# Changes to a minibinder against Bacillus subtilis YxkA

The target was YxkA, an uncharacterized protein from Bacillus subtilis. Its site consisted largely of loops, alongside a hydrophobic patch formed by helix, loop and strand residues.

Target sequence: MNIYVEANPYLHDKYSKYADEKYKREGNPFVSFPIHFDDIPSGAKTLALTFIDHDAIPVCGFSWIHWTAANIPAYIGELPEHASEERQDLMIQGQNSFASPLAGSNDPKVIHQYCGPTPPDKDHAYTLTVYALDAELNLQPGFYLNELYQEMKEHILAETSIELLARV

Starting minibinder, 67 residues: MSPFIARVVEVVAAHDPELEREARRAVRESPNNAMLRYARLAAVLRELRERYPGSERVREIVRKAGL

This is the structural model for those sequences.
């Protein structure tokens, strides 16, 4: 299984820190990048994804969750640009780290969908992981990452990760 | 400013003018960076807990912040 996101070498500004203000909520980029999927294993029914900043650990003490989604049709081929908000019919989305009390957001359009990179100290590498699953998962909107991992148990056919750079 | 962050600043202000200045600086200077704002406010609350271990308001706000 292969995943592709256009970057050169950085994730495009539209999806990250230097996006135009019209593409931000509470200072957070909300336009999700396109994702291309290839070579999906036979028997796959759905995809899930996580988008996590491990380079946040020196900044705040833990990895920062930017996006989680599940129940994506396995053979869709591509999630288009802005799918997180405009194609919610294609997926169920979890709660990200912007919901943390000291981060300060309660807006579902920030905390329950894609919220883009804004690295504060240096360039960060963001880990995009895609899972191919043999089942549709029993999750509700706003699910937690640990609930996603629990539901994926015994259903993972393939797992692929790439790193996406965002500039400081 | 979120209602919870406003409450954090209020509790800090009721106890310590130096830490109040730090909390307000964190909010003002990190408006477009939630991770940086988190980190700076968490540091303020940890220091507030250290300076005022007998304050119930401080214990409550620290607990609600997840610290």
């Amino acid at each position: 299984m292969n995943i592709y996101v256009e970057a050169n070498p950085y994730l495009h500004d539209k999806y990250s820190k230097y996006a135009d203000e019209k593409y931000k909520r509470e200072g957070n980029p909300f336009v999700s990048f396109p994702i291309h999927f290839d070579d999906i294993p036979s028997g796959a029914k759905t995809l899930a994804l996580t988008f996590i900043d491990h380079d946040a650990i020196p900044v705040c003490g833990f990895s920062w969750i930017h996006w989680t989604a599940a129940n994506i049709p396995a053979y869709i081929g591509e999630l288009p640009e802005h799918a997180s908000e405009e194609r919610q019919d294609l997926m169920i989305q979890g709660q990200n780290s912007f919901a943390s009390p000291l981060a300060g957001s309660n807006d579902p359009k920030v905390i329950h969908q894609y919220c883009g990179p804004t690295p504060p100290d240096k360039d960060h590498a963001y880990t995009l992981t895609v899972y191919a699953l043999d089942a549709e998962l029993n999750l509700q909107p706003g699910f937690y990452l640990n609930e996603l991992y629990q539901e994926m148990k015994e259903h993972i056919l393939a797992e692929t990760s790439i790193e996406l750079l965002a500039r400081v | 400013m979120s209602p919870f962050i406003a409450r954090v600043v209020e509790v800090v202000a009721a106890h310590d003018p130096e830490l109040e200045r730090e909390a307000r600086r964190a909010v003002r200077e990190s408006p477009n960076n939630a991770m940086l704002r988190y980190a700076r406010l968490a540091a303020v609350l940890r220091e507030l807990r250290e300076r005022y271990p007998g304050s119930e308001r401080v214990r409550e706000i620290v607990r609600k912040a997840g610290l």

The target's patch included Ala56, Val59, Cys60, Phe62 and Trp64, and the site extended to the stretches from Phe98 to Gly104 and from Thr118 to Pro120. The binder faced it mainly with helix 3.

All structures and shifts in binding described here came from computation, with nothing measured in the lab. Each mutant was made from the best design so far, called the template, and compared with it.

## 1. Met35→Val

Met35→Val, in binder helix 3, came out behind in the prediction. Methionine had lain against target Ala56, Val59, Cys60, Trp64 and Pro120, whereas valine no longer reached Ala56 or Pro120. Binder Asn33 also lost its hydrogen bond to the backbone of target Thr118. A short, branched side chain probably filled this space less well.

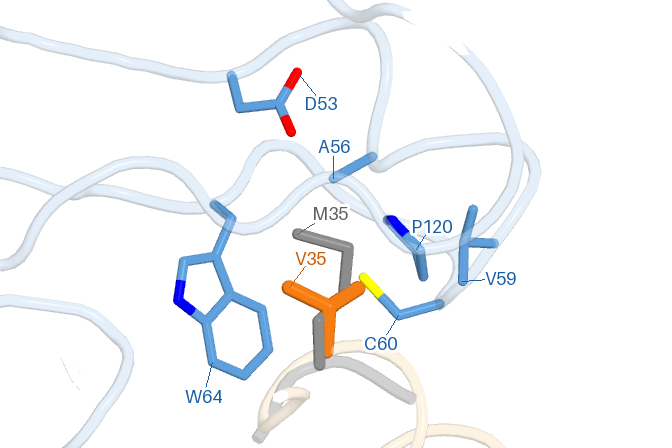
Met35→Val near target Ala56, Trp64 and Pro120, with the old side chain gray, the new one orange and target residues blue. Each close-up shows one of several predicted models, with close polar atoms joined by dashes; the text goes by what most predictions agree on, which may be fewer bonds.

## 2. Met35→Asn

With Met35→Asn, the binder fell far behind in the prediction. Like valine, asparagine kept target Val59, Cys60 and Trp64 but lost Ala56 and Pro120. New hydrogen bonds elsewhere did not compensate. The larger setback may reflect the cost of burying a polar amide against a hydrophobic surface.

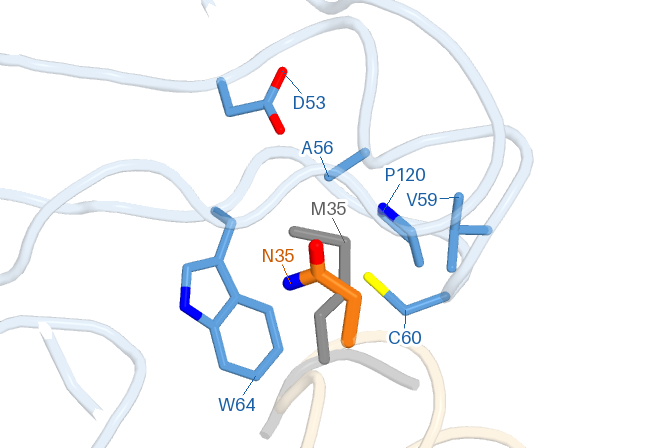
Met35→Asn with target Val59, Cys60 and Trp64.

## 3. Ala65→Tyr

The prediction put Ala65→Tyr, in helix 4, far behind the template. Both side chains touched target Leu102, but that leucine now met binder Val8 and parted from binder Leu45. The large ring plausibly disturbed a close fit around Leu102 that alanine's methyl group had allowed.

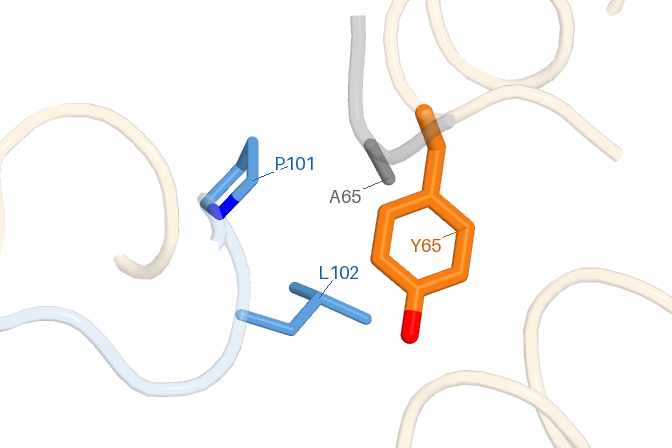
Ala65→Tyr beside target Pro101 and Leu102.

## 4. Arg37→Leu

Arg37→Leu, in helix 3, finished behind in the prediction. Arginine had formed a hydrogen bond to the backbone of target Ala103, while leucine only grazed target Leu102. Binder Ile5 also lost contact with Leu102. A leucine side chain cannot donate a hydrogen bond, which likely explains part of the setback.

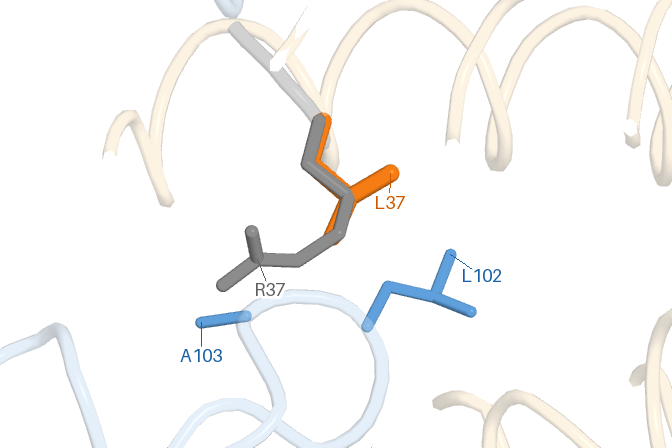
Arg37→Leu next to target Leu102 and Ala103.

## 5. Ala34→Leu, Tyr38→Val and Ala65→Tyr

Together, Ala34→Leu and Tyr38→Val in helix 3 and Ala65→Tyr in helix 4 came out far behind in the prediction. In the template, Ala34 had rested on target Phe98 and Ala103, Tyr38 on target Cys60, Phe62, Trp64, Ser100 and Leu102, and Ala65 on target Leu102. The mutant could not be placed reliably on the target, so its contacts were unknown. Ala65→Tyr had already fared badly alone, and the effects of the other changes could not be separated.

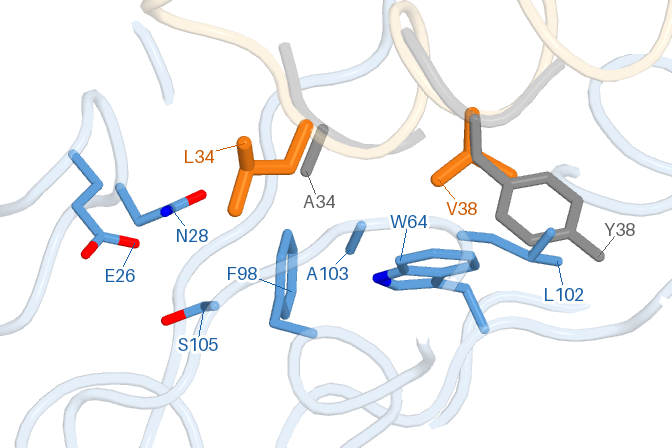
Tyr38→Val and Ala34→Leu with target Trp64, Phe98, Leu102 and Ala103.

## 6. Tyr38→His

Tyr38→His edged slightly ahead in the prediction and became the template. Histidine gave up tyrosine's contact with target Cys60 but stayed against Phe62, Trp64 and Leu102. It also formed a hydrogen bond to target Ser100, which tyrosine had merely touched. A smaller aromatic ring with polar nitrogens may suit a spot where a serine borders hydrophobic side chains.

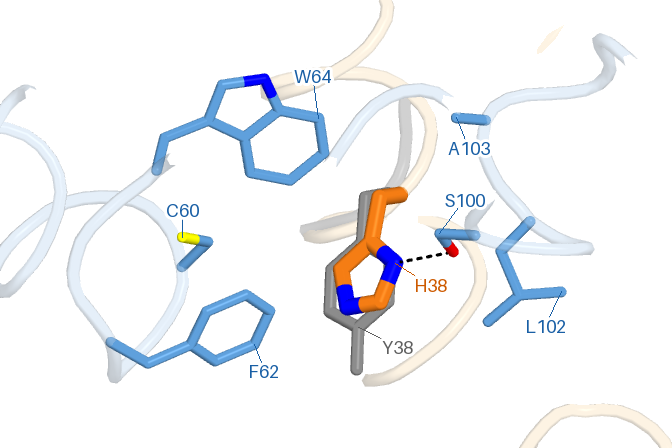
Tyr38→His among target Phe62, Trp64, Ser100 and Leu102.

## 7. Asn33→Phe

Asn33→Phe, in the loop before helix 3, left the binder behind in the prediction. Asparagine's hydrogen bond to the backbone of target Thr118 gave way to packing against target Lys17 and Pro120. The bond from binder His38 to target Ser100 disappeared too. The added nonpolar surface apparently did not repay these polar losses.

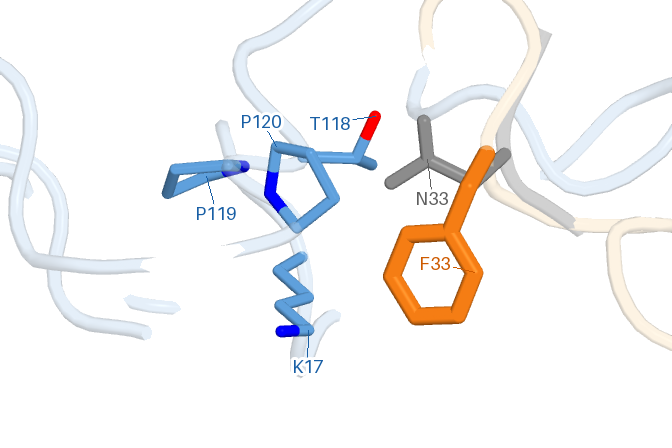
Asn33→Phe near target Lys17, Thr118 and Pro120.

## 8. Asn32→Asp

In the same loop, Asn32→Asp came out ahead in the prediction and was carried forward with His38. Both asparagine and aspartate lay against target Gly27, so the contacts did not explain the gain. The change added a negative charge with little difference in shape, leaving an effect on electrostatics or loop conformation as a possibility.

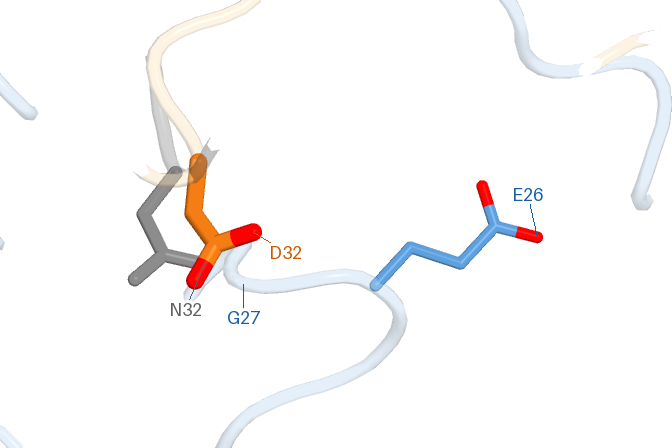
Asn32→Asp beside target Glu26 and Gly27.

## 9. His38→Met

His38→Met dropped far behind in the prediction. Methionine still touched target Phe62, Trp64, Ser100 and Leu102, but the hydrogen bond to Ser100 was gone. Tyrosine had also lacked that bond and trailed histidine only slightly, so the bond alone seems an insufficient explanation. A flat, rigid ring probably fitted beside the target's aromatic residues better than a flexible chain.

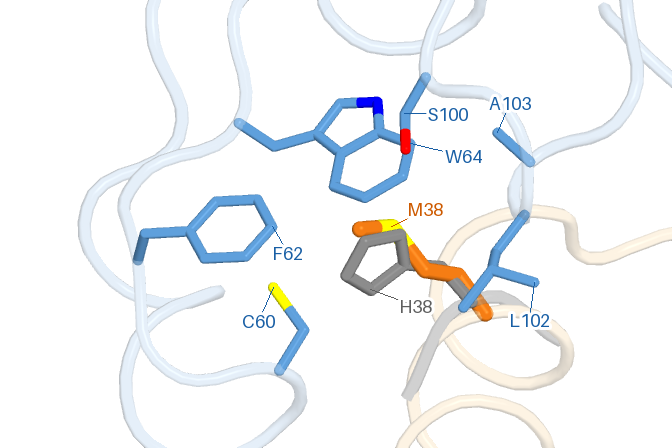
His38→Met with target Phe62, Trp64, Ser100 and Leu102.

## 10. Phe4→His, Ala39→Phe and Arg63→Ala

The mutant combining Phe4→His, Ala39→Phe and Arg63→Ala ended far behind in the prediction. Position 4, in helix 1, stayed on target Pro101, and position 63, in helix 4, had no lasting target contact either way. In helix 3, Phe39 met target Val59 where alanine had met Cys60, and neighbouring binder His38 lost target Trp64. Crowding by the new phenylalanine was plausible, but none of these changes was tested alone.

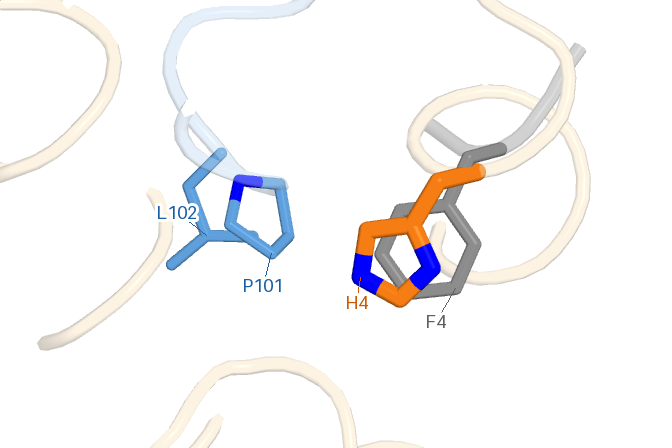
Phe4→His near target Pro101 and Leu102.

## 11. Pro31→Ala, Arg57→Leu and Lys64→Arg

The prediction placed Pro31→Ala, Arg57→Leu and Lys64→Arg, taken together, slightly ahead, and all three entered the template. Binder positions 31, in a loop, and 57, in helix 4, made no persistent contact with the target before or after. Binder position 64, also in helix 4, only brushed target Pro101 with either side chain. The contacts did not account for the small gain, and no single change could be credited.

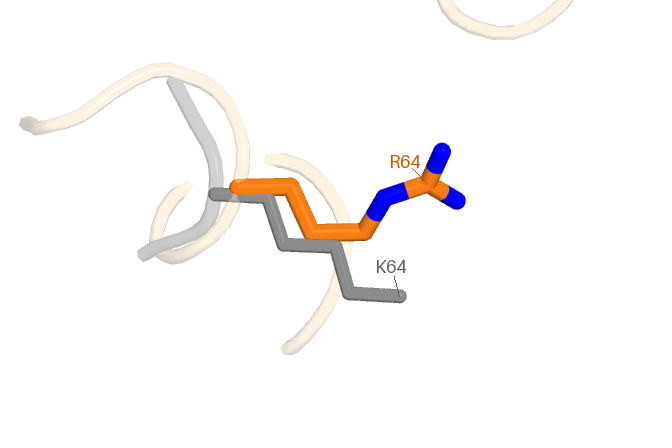
Binder Lys64→Arg, with no target residue near enough to be drawn.

## 12. Arg64→Lys

Reverting with Arg64→Lys came out about level in the prediction, and the template kept arginine. Either residue only skimmed target Pro101. Binder Met35 lost its contact with target Pro120 at no evident cost. The choice between these positively charged side chains seemed to matter little.

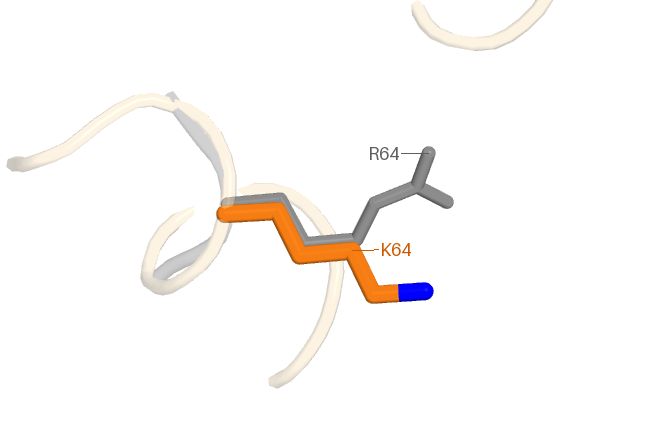
Binder Arg64→Lys, with no target residue close enough to appear.

## 13. Ile5→Tyr

Ile5→Tyr, in helix 1, landed far behind in the prediction. Isoleucine had leaned on target Leu102, whereas tyrosine lay against target Gly104, which binder Ser2 no longer touched. The longer ring probably could not take isoleucine's place beside the leucine, and glycine offered little hydrophobic surface in return.

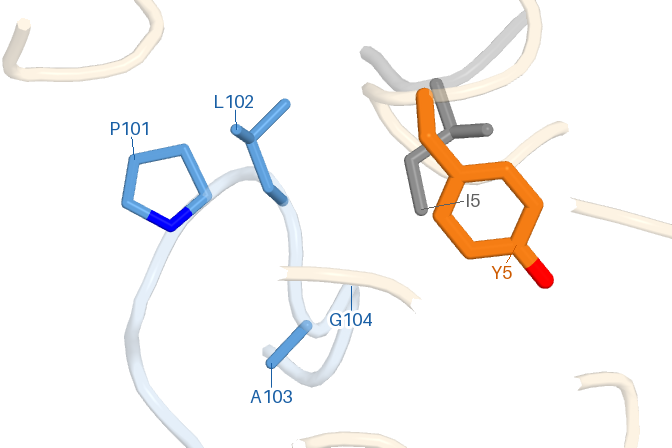
Ile5→Tyr along the target loop from Pro101 to Gly104.

## 14. Ala65→Glu

After Ala65→Glu, the binder was far behind in the prediction. Glutamate retained alanine's contact with target Leu102 and added target Pro101, while binder Phe4 also reached Leu102. A carboxylate beside these nonpolar residues would likely lose water without finding a partner. Since tyrosine had also fared badly here, size may have mattered as well as charge.

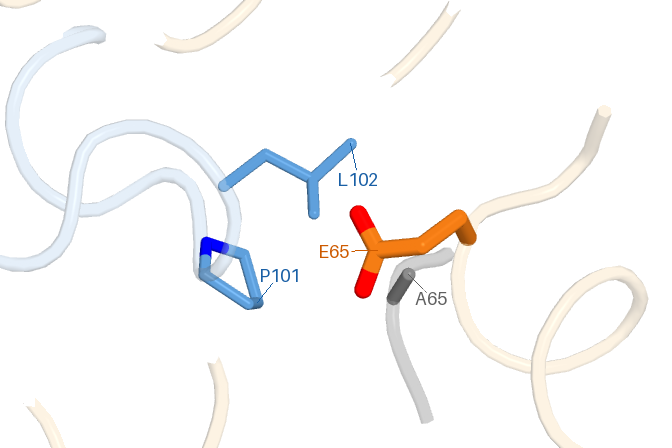
Ala65→Glu next to target Pro101 and Leu102.

## 15. Asn33→Gln

Asn33→Gln came out far behind in the prediction. Glutamine rested on target Pro120 and lacked asparagine's hydrogen bond to the backbone of target Thr118. Its extra methylene probably carried the amide out of position. Phenylalanine had lost the same bond, although the contacts did not show why glutamine's setback was larger.

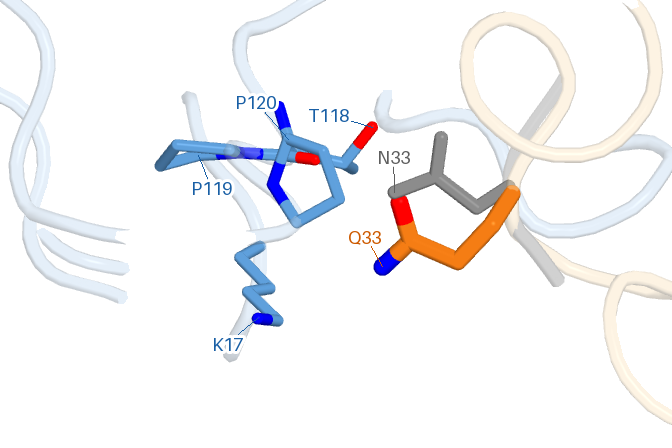
Asn33→Gln near target Thr118, Pro119 and Pro120.

## 16. Met35→Phe

Met35→Phe ran roughly even with the template in the prediction, so methionine stayed. Phenylalanine covered the same target residues: Ala56, Val59, Cys60, Trp64 and Pro120. Extra contacts from binder Asn33 and His38 brought no clear advantage. Set beside valine and asparagine, this suggested that the position needed hydrophobic bulk and reach, from either a chain or a ring.

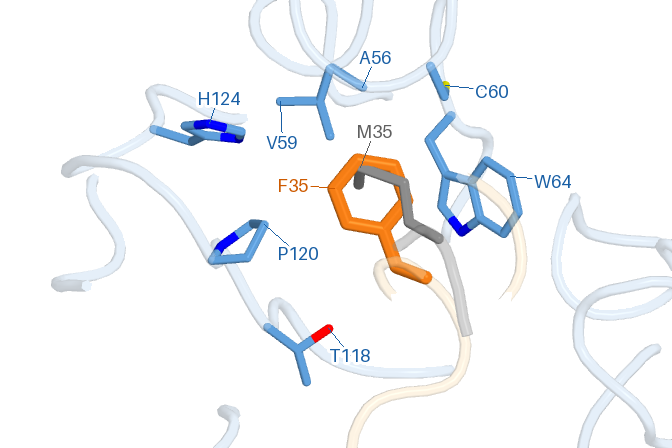
Met35→Phe among target Ala56, Val59, Cys60, Trp64 and Pro120.

## The final design and what the target favors

The best design was mutant 11, carrying Pro31→Ala, Asn32→Asp, Tyr38→His, Arg57→Leu and Lys64→Arg. It came out far ahead of the starting binder in the prediction, and its interface was modelled with confidence.

Final sequence: MSPFIARVVEVVAAHDPELEREARRAVRESADNAMLRHARLAAVLRELRERYPGSELVREIVRRAGL

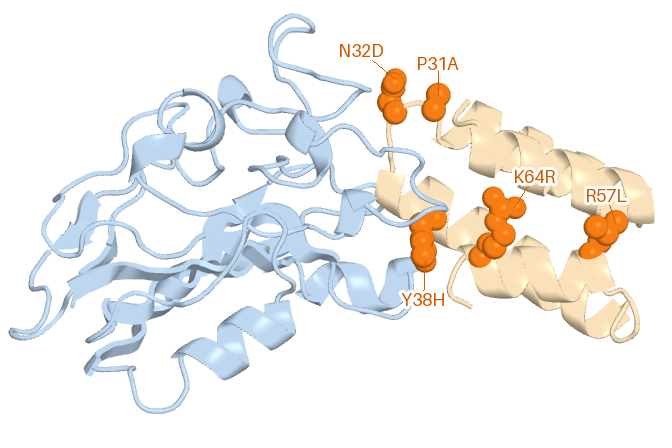
The whole final complex, with the target pale blue, the binder pale orange and side chains that differ from the start as orange spheres.

The predictions favor a binder whose helix 3 covers the hydrophobic patch around target Trp64. That calls for a large nonpolar residue, methionine or phenylalanine, at binder position 35 and an aromatic ring at 38, where histidine has a slight edge and can bond to target Ser100. They also favor binder Asn33 and Arg37, which bond to the target backbone at Thr118 and Ala103 respectively, and aspartate at binder position 32, for reasons that remain unclear.

Target Leu102 is the other focus, surrounded by binder Ile5, His38, Leu41, Leu45 and Ala65. Here the predictions favor keeping isoleucine at 5 and a small nonpolar residue at 65; the binder's leucines were never varied. They argue against tyrosine at 5, bulk or charge at 65, short or polar side chains at 35, methionine at 38, and replacements at 33 or 37 that sacrifice a hydrogen bond to the target backbone.